Interface swaps in a nanobody against a Trm112 family protein

The starting design is a 119-residue nanobody (VHH) modelled against a Trm112 family protein from a Verrucomicrobiota bacterium. All structures and binding effects described here are computed, not measured.

Target sequence: MEETLLELLCAPLSHAALRMASSTELRQINSRIQQRLIRNRDGSILDIELDGSLLCESEKTCYPIRDGLPVLVPGEAFDWPLTS

Starting design: QVQLVESGGGLVQAGGSLRLSCAASGITLYNSVNGWYRQAPGKERELVAGILPVSDSTYYADSVKGRFTISRDNAKNTVYLQMNSLKPEDTAVYYCAALRFYRGATYYWGQGTQVTVSS

Folding the sequences together gives this model.
């Protein structure tokens, strides 16, 4: 079936397409958050696990979902997958 | 137990108006992407209008721009579709949908409400 509602969401600056992180990807992200290995673009180290994440393949970034809310804010983005 | 219940459909003359309502229970619509889809006989279901969580940014299919307005009343946990200047081509079953983000993305659907536009 069509996933058109999800397609209404896009990256805030690039307007690039987003997808949901898989359950496996989310577990990997949350493991790195617990290790304090994820820094967002505002410079903050994430220390609270996410409810989900929206991944932008073209940017190589994720945007957090917190309390069921997509946080599509440039400063809240973080690199994923981690390169270093 | 998530439930979306549409109402407001019916028979209307071309040029007329209808307002569809979708009352939700078991989810908070403020935190979801909400939309209205429609499906005419023999056609694929299509997204007609959508409204984003928090920002209330809206989307409309080209075929309905300027005629339809989606809105959300968070106090009543209800999303609306105001349909003006209706055309026979708008005849379809209209479905309320919500996309919830909790440990993944899940679509919820209403039962549908029939809109019939006659000349």
């Amino acid at each position: 079936m069509e996933e058109t509602l999800l397609e209404l969401l896009c990256a805030p600056l690039s307007h690039a397409a987003l997808r949901m992180a898989s359950s496996t990807e989310l577990r990997q992200i949350n493991s790195r958050i617990q290790q304090r290995l994820i820094r967002n673009r505002d410079g903050s180290i994430l220390d609270i696990e996410l409810d989900g994440s929206l991944l932008c393949e073209s940017e190589k970034t994720c945007y957090p979902i917190r309390d069921g809310l997509p946080v599509l804010v440039p400063g809240e983005a973080f690199d994923w997958p981690l390169t270093s | 137990q998530v439930q979306l219940v549409e109402s407001g459909g019916g028979l209307v003359q071309a040029g007329g108006s209808l307002r569809l309502s979708c009352a939700a229970s078991g989810i908070t619509l403020y935190n979801s992407v909400n939309g209205w889809y429609r499906q005419a006989p023999g056609k694929e279901r299509e997204l007609v209008a959508g409204i984003l969580p928090v920002s209330d940014s809206t989307y409309y299919a080209d075929s309905v721009k300027g005629r339809f307005t989606i809105s959300r009343d968070n106090a009543k946990n209800t999303v609306y579709l105001q349909m003006n200047s209706l055309k026979p081509e708008d005849t379809a079953v209209y479905y309320c949908a919500a996309l919830r983000f909790y440990r993944g993305a899940t679509y919820y659907w209403g039962q549908g409400t029939q809109v019939t536009v006659s000349s």

Numbering is sequential along each chain rather than by an antibody scheme, and residues belong to the binder unless marked as the target's. V33, Y37, L47, L52, Y59 and L99 gather around target L5, L6 and L8, in a helix, and the adjoining L9. Y37 and Y107 hydrogen-bond to that helix's backbone. P53 and V54 rest on target L69, while F101 spans target L6, L9, M20, I65, G68 and P70. A105 meets target M20, and R103 forms a backbone-to-backbone hydrogen bond with target D51, in a strand. Each candidate is compared with the template, the best design up to that point.

1. Introducing L99R is predicted to lower binding sharply. In the template, this CDR3 leucine lies against target L5 and L6, whereas the candidate yields no reliable pose. A long, charged side chain is probably hard to accommodate against these leucines. The template is unchanged.

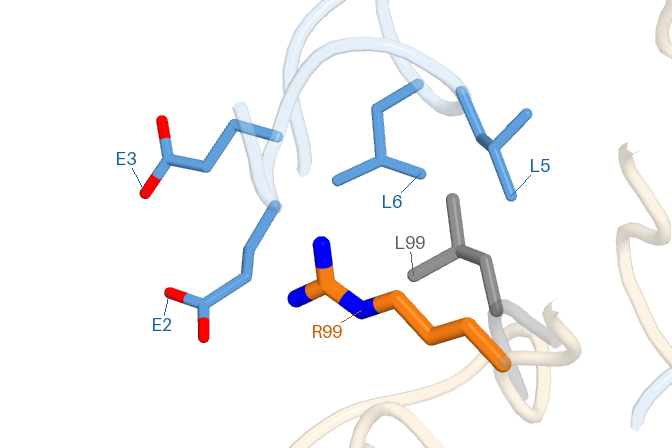
Binder swap L99R beside target E2, E3, L5 and L6, with the old side chain in gray, the new one in orange and target residues in blue. Throughout, dashed lines are the polar contacts of just the one model drawn; a bond that most other predictions lack is treated as absent in the text.

2. The combination of L52F, L99H and A105S in the binder greatly weakens predicted binding. The original residues contact target L8 and L9, L5 and L6, and M20, respectively. The candidate cannot be placed with confidence and is dropped. A polar ring at 99 may suit the leucines poorly, but the three effects cannot be separated.

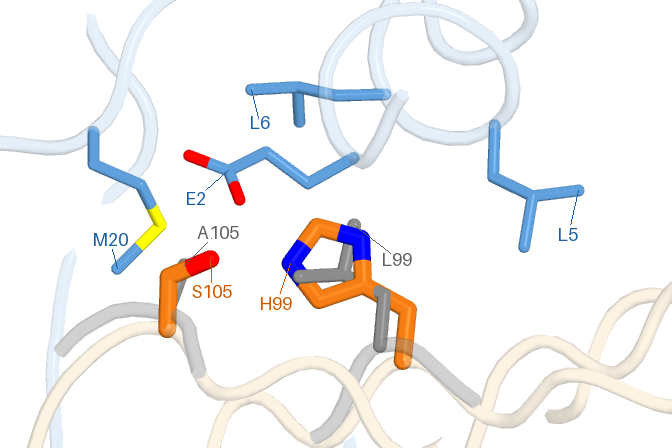
Binder swaps L99H and A105S, with target E2, L5, L6 and M20.

3. Once V54L is introduced in CDR2, the modelled interaction persists essentially unaltered. Leucine rests on target L69 as valine does, while L52 loses its packing against target L9. Either aliphatic side chain appears adequate for this loop contact, and the template keeps valine.

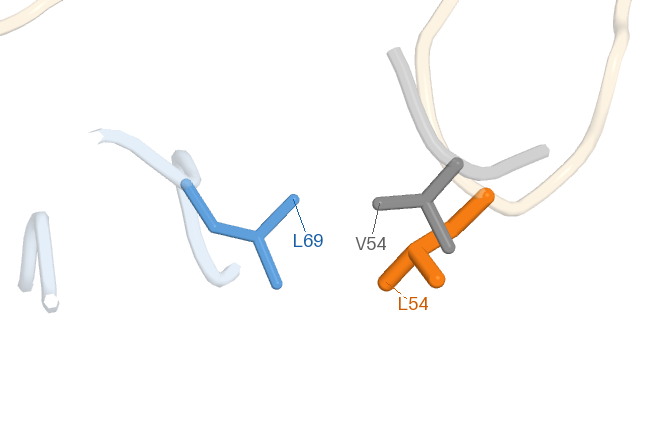
Binder swap V54L, with target L69.

4. Introducing Y59H and F101L is expected to raise binding. H59, in CDR2, preserves the contact with target L8. L101, in CDR3, keeps target M20, I65 and P70 but gives up L6, L9 and G68. Nearby, Y102 gains packing on target D51, while L52 eases off target L9. A smaller residue at 101 may let CDR3 settle better, although neither swap is tested alone. This candidate becomes the template.

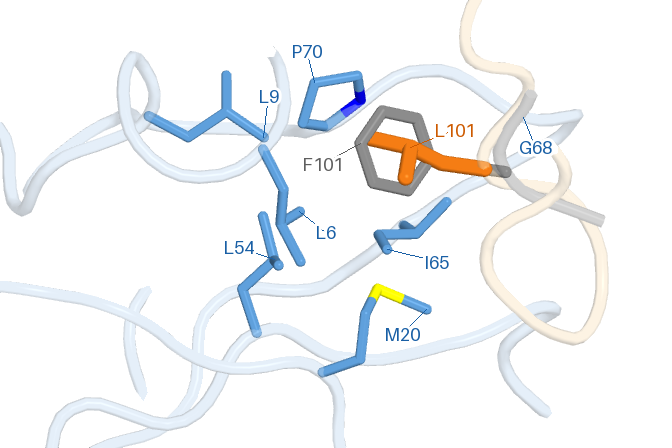
Binder swap F101L, with target L6, L9, M20, L54, I65, G68 and P70.

5. The pair N31V and L99Y weakens predicted binding by a large margin. V31, in CDR1, adds target G68 to its contact with L69, and Y99 reaches target M20 as well as L5 and L6. Y107 also gains a hydrogen bond to the backbone of target L5. However, L101 leaves target I65 and R103 loses its backbone bond to target D51, suggesting a displaced CDR3. Neither swap is kept.

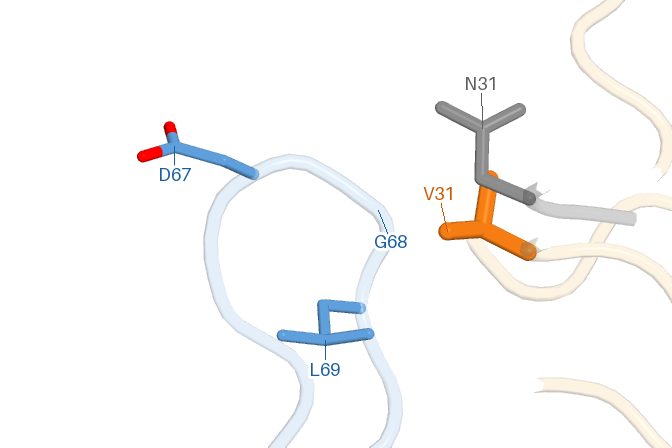
Binder swap N31V, with target D67, G68 and L69.

6. Once L99Y is introduced alone, the modelled interaction weakens severely. Tyrosine still meets target L5 and L6, but the L101 and R103 contacts are again lost, as is Y102's packing on target D51. New contacts from Y30, N31 and V54 to the target's G68–P70 loop do not compensate. The ring probably pushes CDR3 out of position, which could also account for candidate 5. Leucine stays.

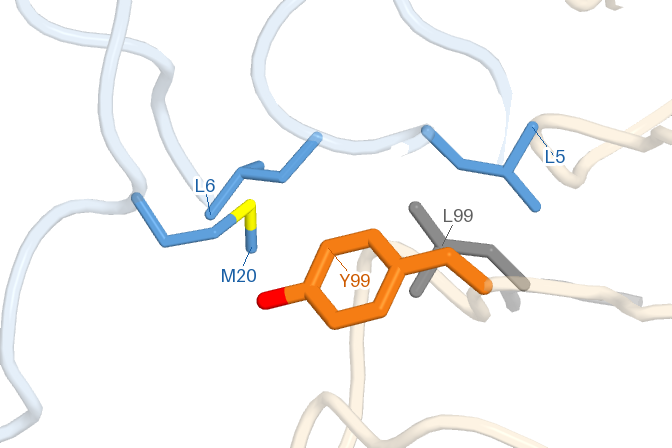
Binder swap L99Y, with target L5, L6 and M20.

7. Introducing Y107F in CDR3 is predicted to lower binding. Phenylalanine stays on target L5 and reaches E2, and framework Y37 and R45 pick up target M1, but the hydrogen bond to the backbone of target L6 disappears. Since the swap removes only a hydroxyl, that bond is the likely reason tyrosine is preferred. The template stands.

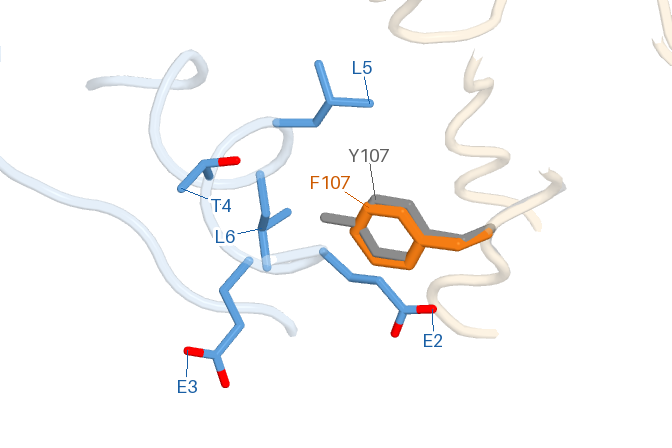
Binder swap Y107F, with target E2, E3, T4, L5 and L6.

8. Combining P53F with L99Y in the binder greatly weakens computed binding. The template's P53 sits on target P70, whereas F53 finds no lasting contact, and Y99 holds target L6 but not L5. The links from L101 to target I65 and R103 to target D51 break once more. L99Y alone causes a large drop, so the share due to P53F is unclear. Both are discarded.

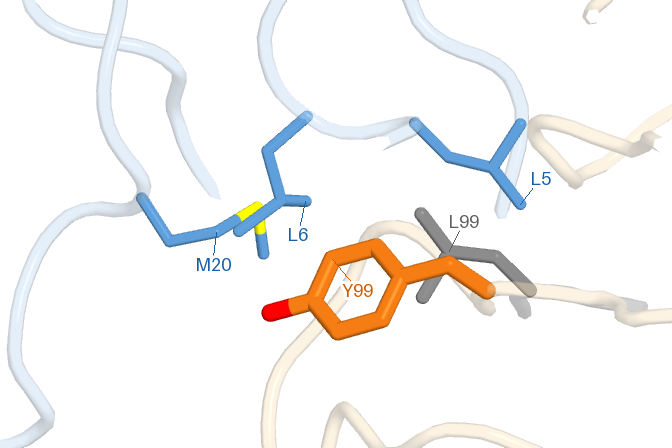
Binder swap L99Y, with target L5, L6 and M20.

9. Once L52F is introduced in CDR2, the predicted interaction weakens. Leucine only grazes target L8 and L9 in this template, while phenylalanine packs against both. The contacts do not explain the decline, which shows that fuller packing need not mean a better design. L52 is retained.

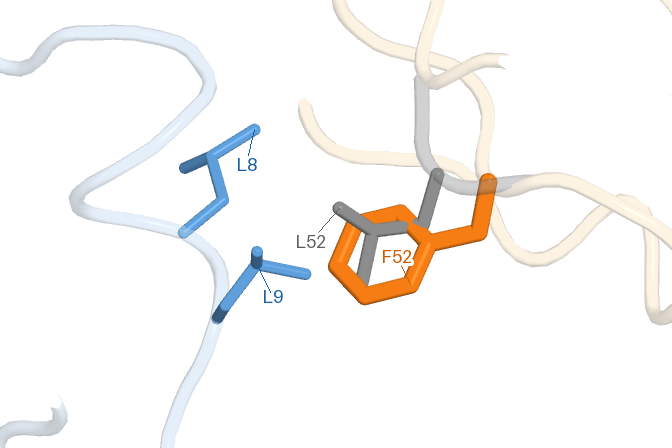
Binder swap L52F, with target L8 and L9.

10. Introducing L99F and R100H is expected to lower binding steeply. L99 lies on target L5 and L6, R100 has no persistent partner, and the candidate gives no dependable pose. Phenylalanine is nonpolar, so the result hints that size or shape matters at 99, though R100H may contribute. The template is unchanged.

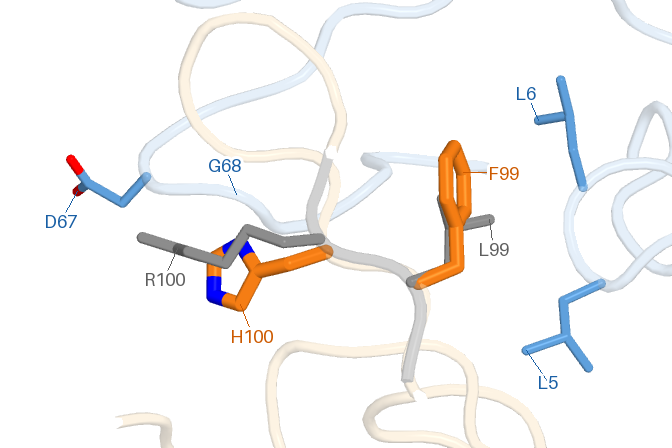
Binder swaps L99F and R100H, with target L5, L6, D67 and G68.

11. The set V33A, A98V and Y107P weakens modelled binding substantially. The pose shifts: A33 meets target L8 and L9 instead of L5 and L9, and V98 only brushes target L5 and L8. P107 contacts target E2 and L5 but cannot supply the hydrogen bond to L6. Y37 trades its bond to target L5 for bonds to T4 and E7, and L47 leaves the target leucines. The grip on the helix appears to have slipped, and none of the swaps is kept.

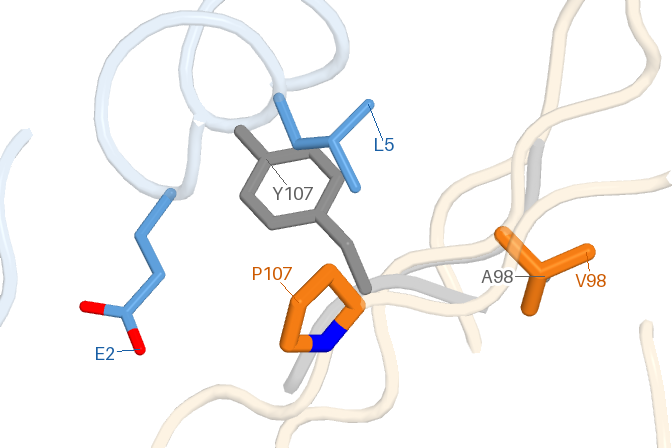
Binder swaps Y107P and A98V, with target E2 and L5 and the old binder laid onto the new pose.

12. Once A105E is introduced in CDR3, the predicted interaction strengthens. Alanine scarcely reaches target M20, whereas glutamate packs against it, and L52 regains its packing on target L9. No salt bridge appears, so the benefit may come from glutamate's methylene groups lying on the methionine while its charge stays solvated. This candidate becomes the template.

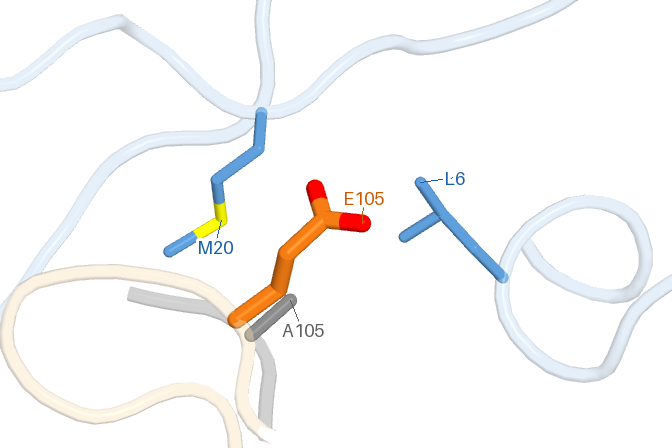
Binder swap A105E, with target L6 and M20.

13. Introducing R100Y, G104A and Y107S is predicted to lower binding. Y100 gives up a faint contact with target D67 and G68, and A104 merely skims target M20. S107 loses both the packing on target L5 and the bond to L6, as expected of a much shorter side chain. The framework gains polar contacts with target M1, E2 and E3, but L47 and L101 lose packing. Y107S is a plausible cause, though it is not isolated, and the template stands.

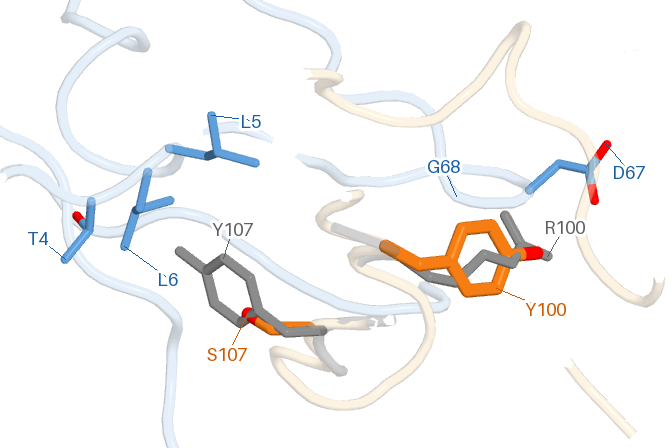
Binder swaps Y107S and R100Y, with target T4, L5, L6, D67 and G68.

14. The combination of G50K, L52Y and L101Y greatly weakens expected binding. In the template, G50 lies close to target L5 and L8, L52 covers L8 and L9, and L101 meets M20, I65 and P70. No trustworthy pose emerges. Every swap adds bulk and polarity against a nonpolar surface, so any of them could be responsible. All are dropped.

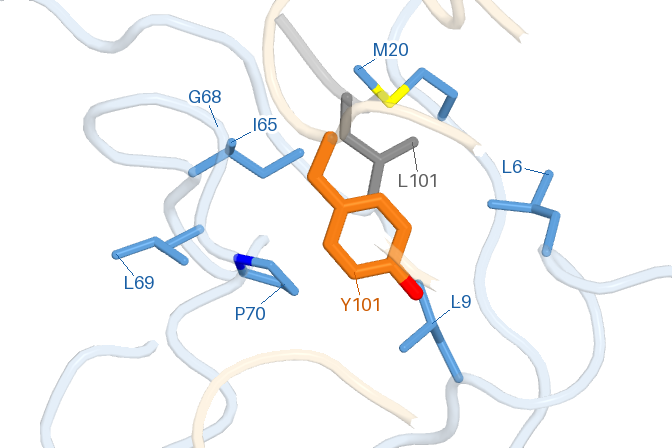
Binder swap L101Y, laid onto the earlier design's pose, with target L6, L9, M20, I65, G68, L69 and P70.

15. Once Y30D, G35T and L99Y are introduced, the modelled interaction weakens sharply. The template's Y30 rests on target L69, G35 just reaches target L5, and L99 contacts L5 and L6. The candidate's placement is too uncertain to assign new contacts. L99Y is already costly alone, so little can be concluded about the two CDR1 swaps. The template is retained.

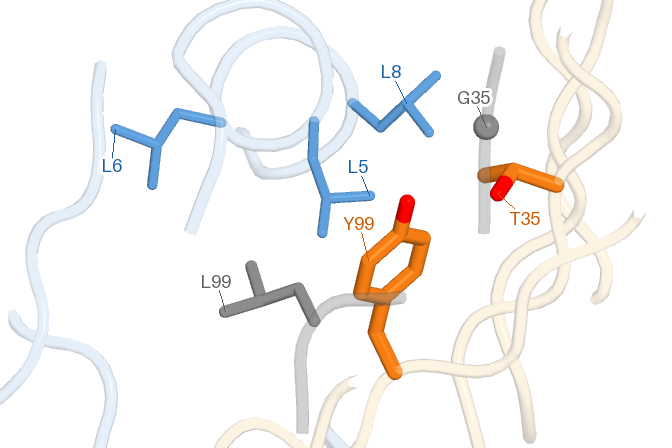
Binder swaps L99Y and G35T, with target L5, L6 and L8.

16. Introducing P53I in CDR2 is predicted to lower binding. Proline packs against target P70, but isoleucine, like phenylalanine earlier, makes no stable contact, and V33 loses target L9. Proline's compact ring and restricted backbone may hold the loop in a shape that suits the target. P53 stays.

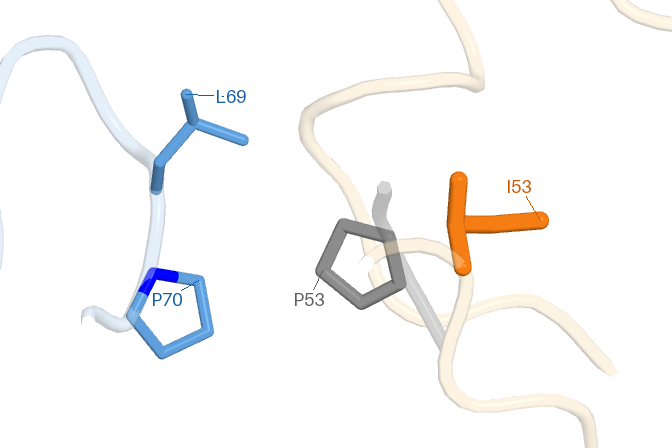
Binder swap P53I, with target L69 and P70.

17. The set N31R, S57D and G104S strengthens predicted binding. R31 keeps asparagine's hydrogen bond to the backbone of target D67 and its contact with L69, and adds packing and a salt bridge with D67. D57, like serine, has no lasting contact, and S104 only grazes target M20. Y37 gains a bond to the backbone of target E3, while L47 leaves target T4 and L101 leaves target I65. The salt bridge is the most evident explanation, but the swaps are not tested separately. All three are adopted.

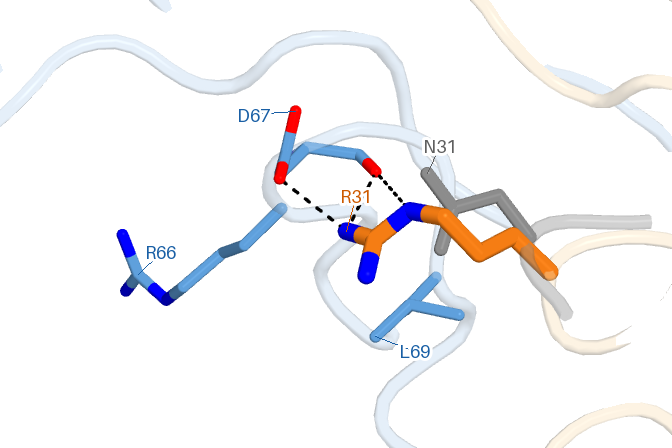
Binder swap N31R, with target R66, D67 and L69.

Candidate 17 is the best design overall, carrying N31R, S57D, Y59H, F101L, G104S and A105E. It is predicted to bind far better than the starting design, and its interface is modelled with confidence.

Final design: QVQLVESGGGLVQAGGSLRLSCAASGITLYRSVNGWYRQAPGKERELVAGILPVSDDTHYADSVKGRFTISRDNAKNTVYLQMNSLKPEDTAVYYCAALRLYRSETYYWGQGTQVTVSS

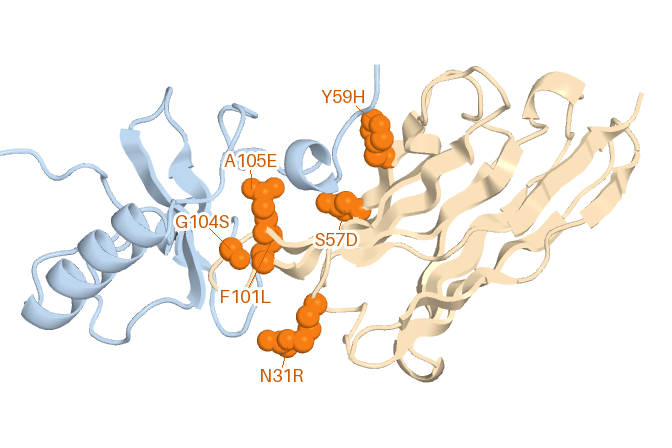
The final complex, with the target in pale blue, the binder in pale orange and side chains that differ from the start as orange spheres.

For this target, the predictions favor a close-fitting nonpolar surface around its L5, L6, L8 and L9, supplied by V33, L47, L52 and especially L99. Y37 and Y107 add hydrogen bonds to the target backbone there, and position 107 does best with both ring and hydroxyl. At the target's L69–P70 loop, the models favor proline at 53 and valine or leucine at 54, and the best design has leucine at 101. Around the edge, they favor a side chain at 105 long enough to reach target M20 and an intact backbone bond from R103 to target D51. The best design also pairs R31 with target D67, R45 with target E2 and H59 with target E3, although these contacts are not tested individually. The changes to avoid are aromatic or charged residues at 99, added bulk at 52, replacement of P53 or Y107, and extra contacts gained at the cost of displacing CDR3.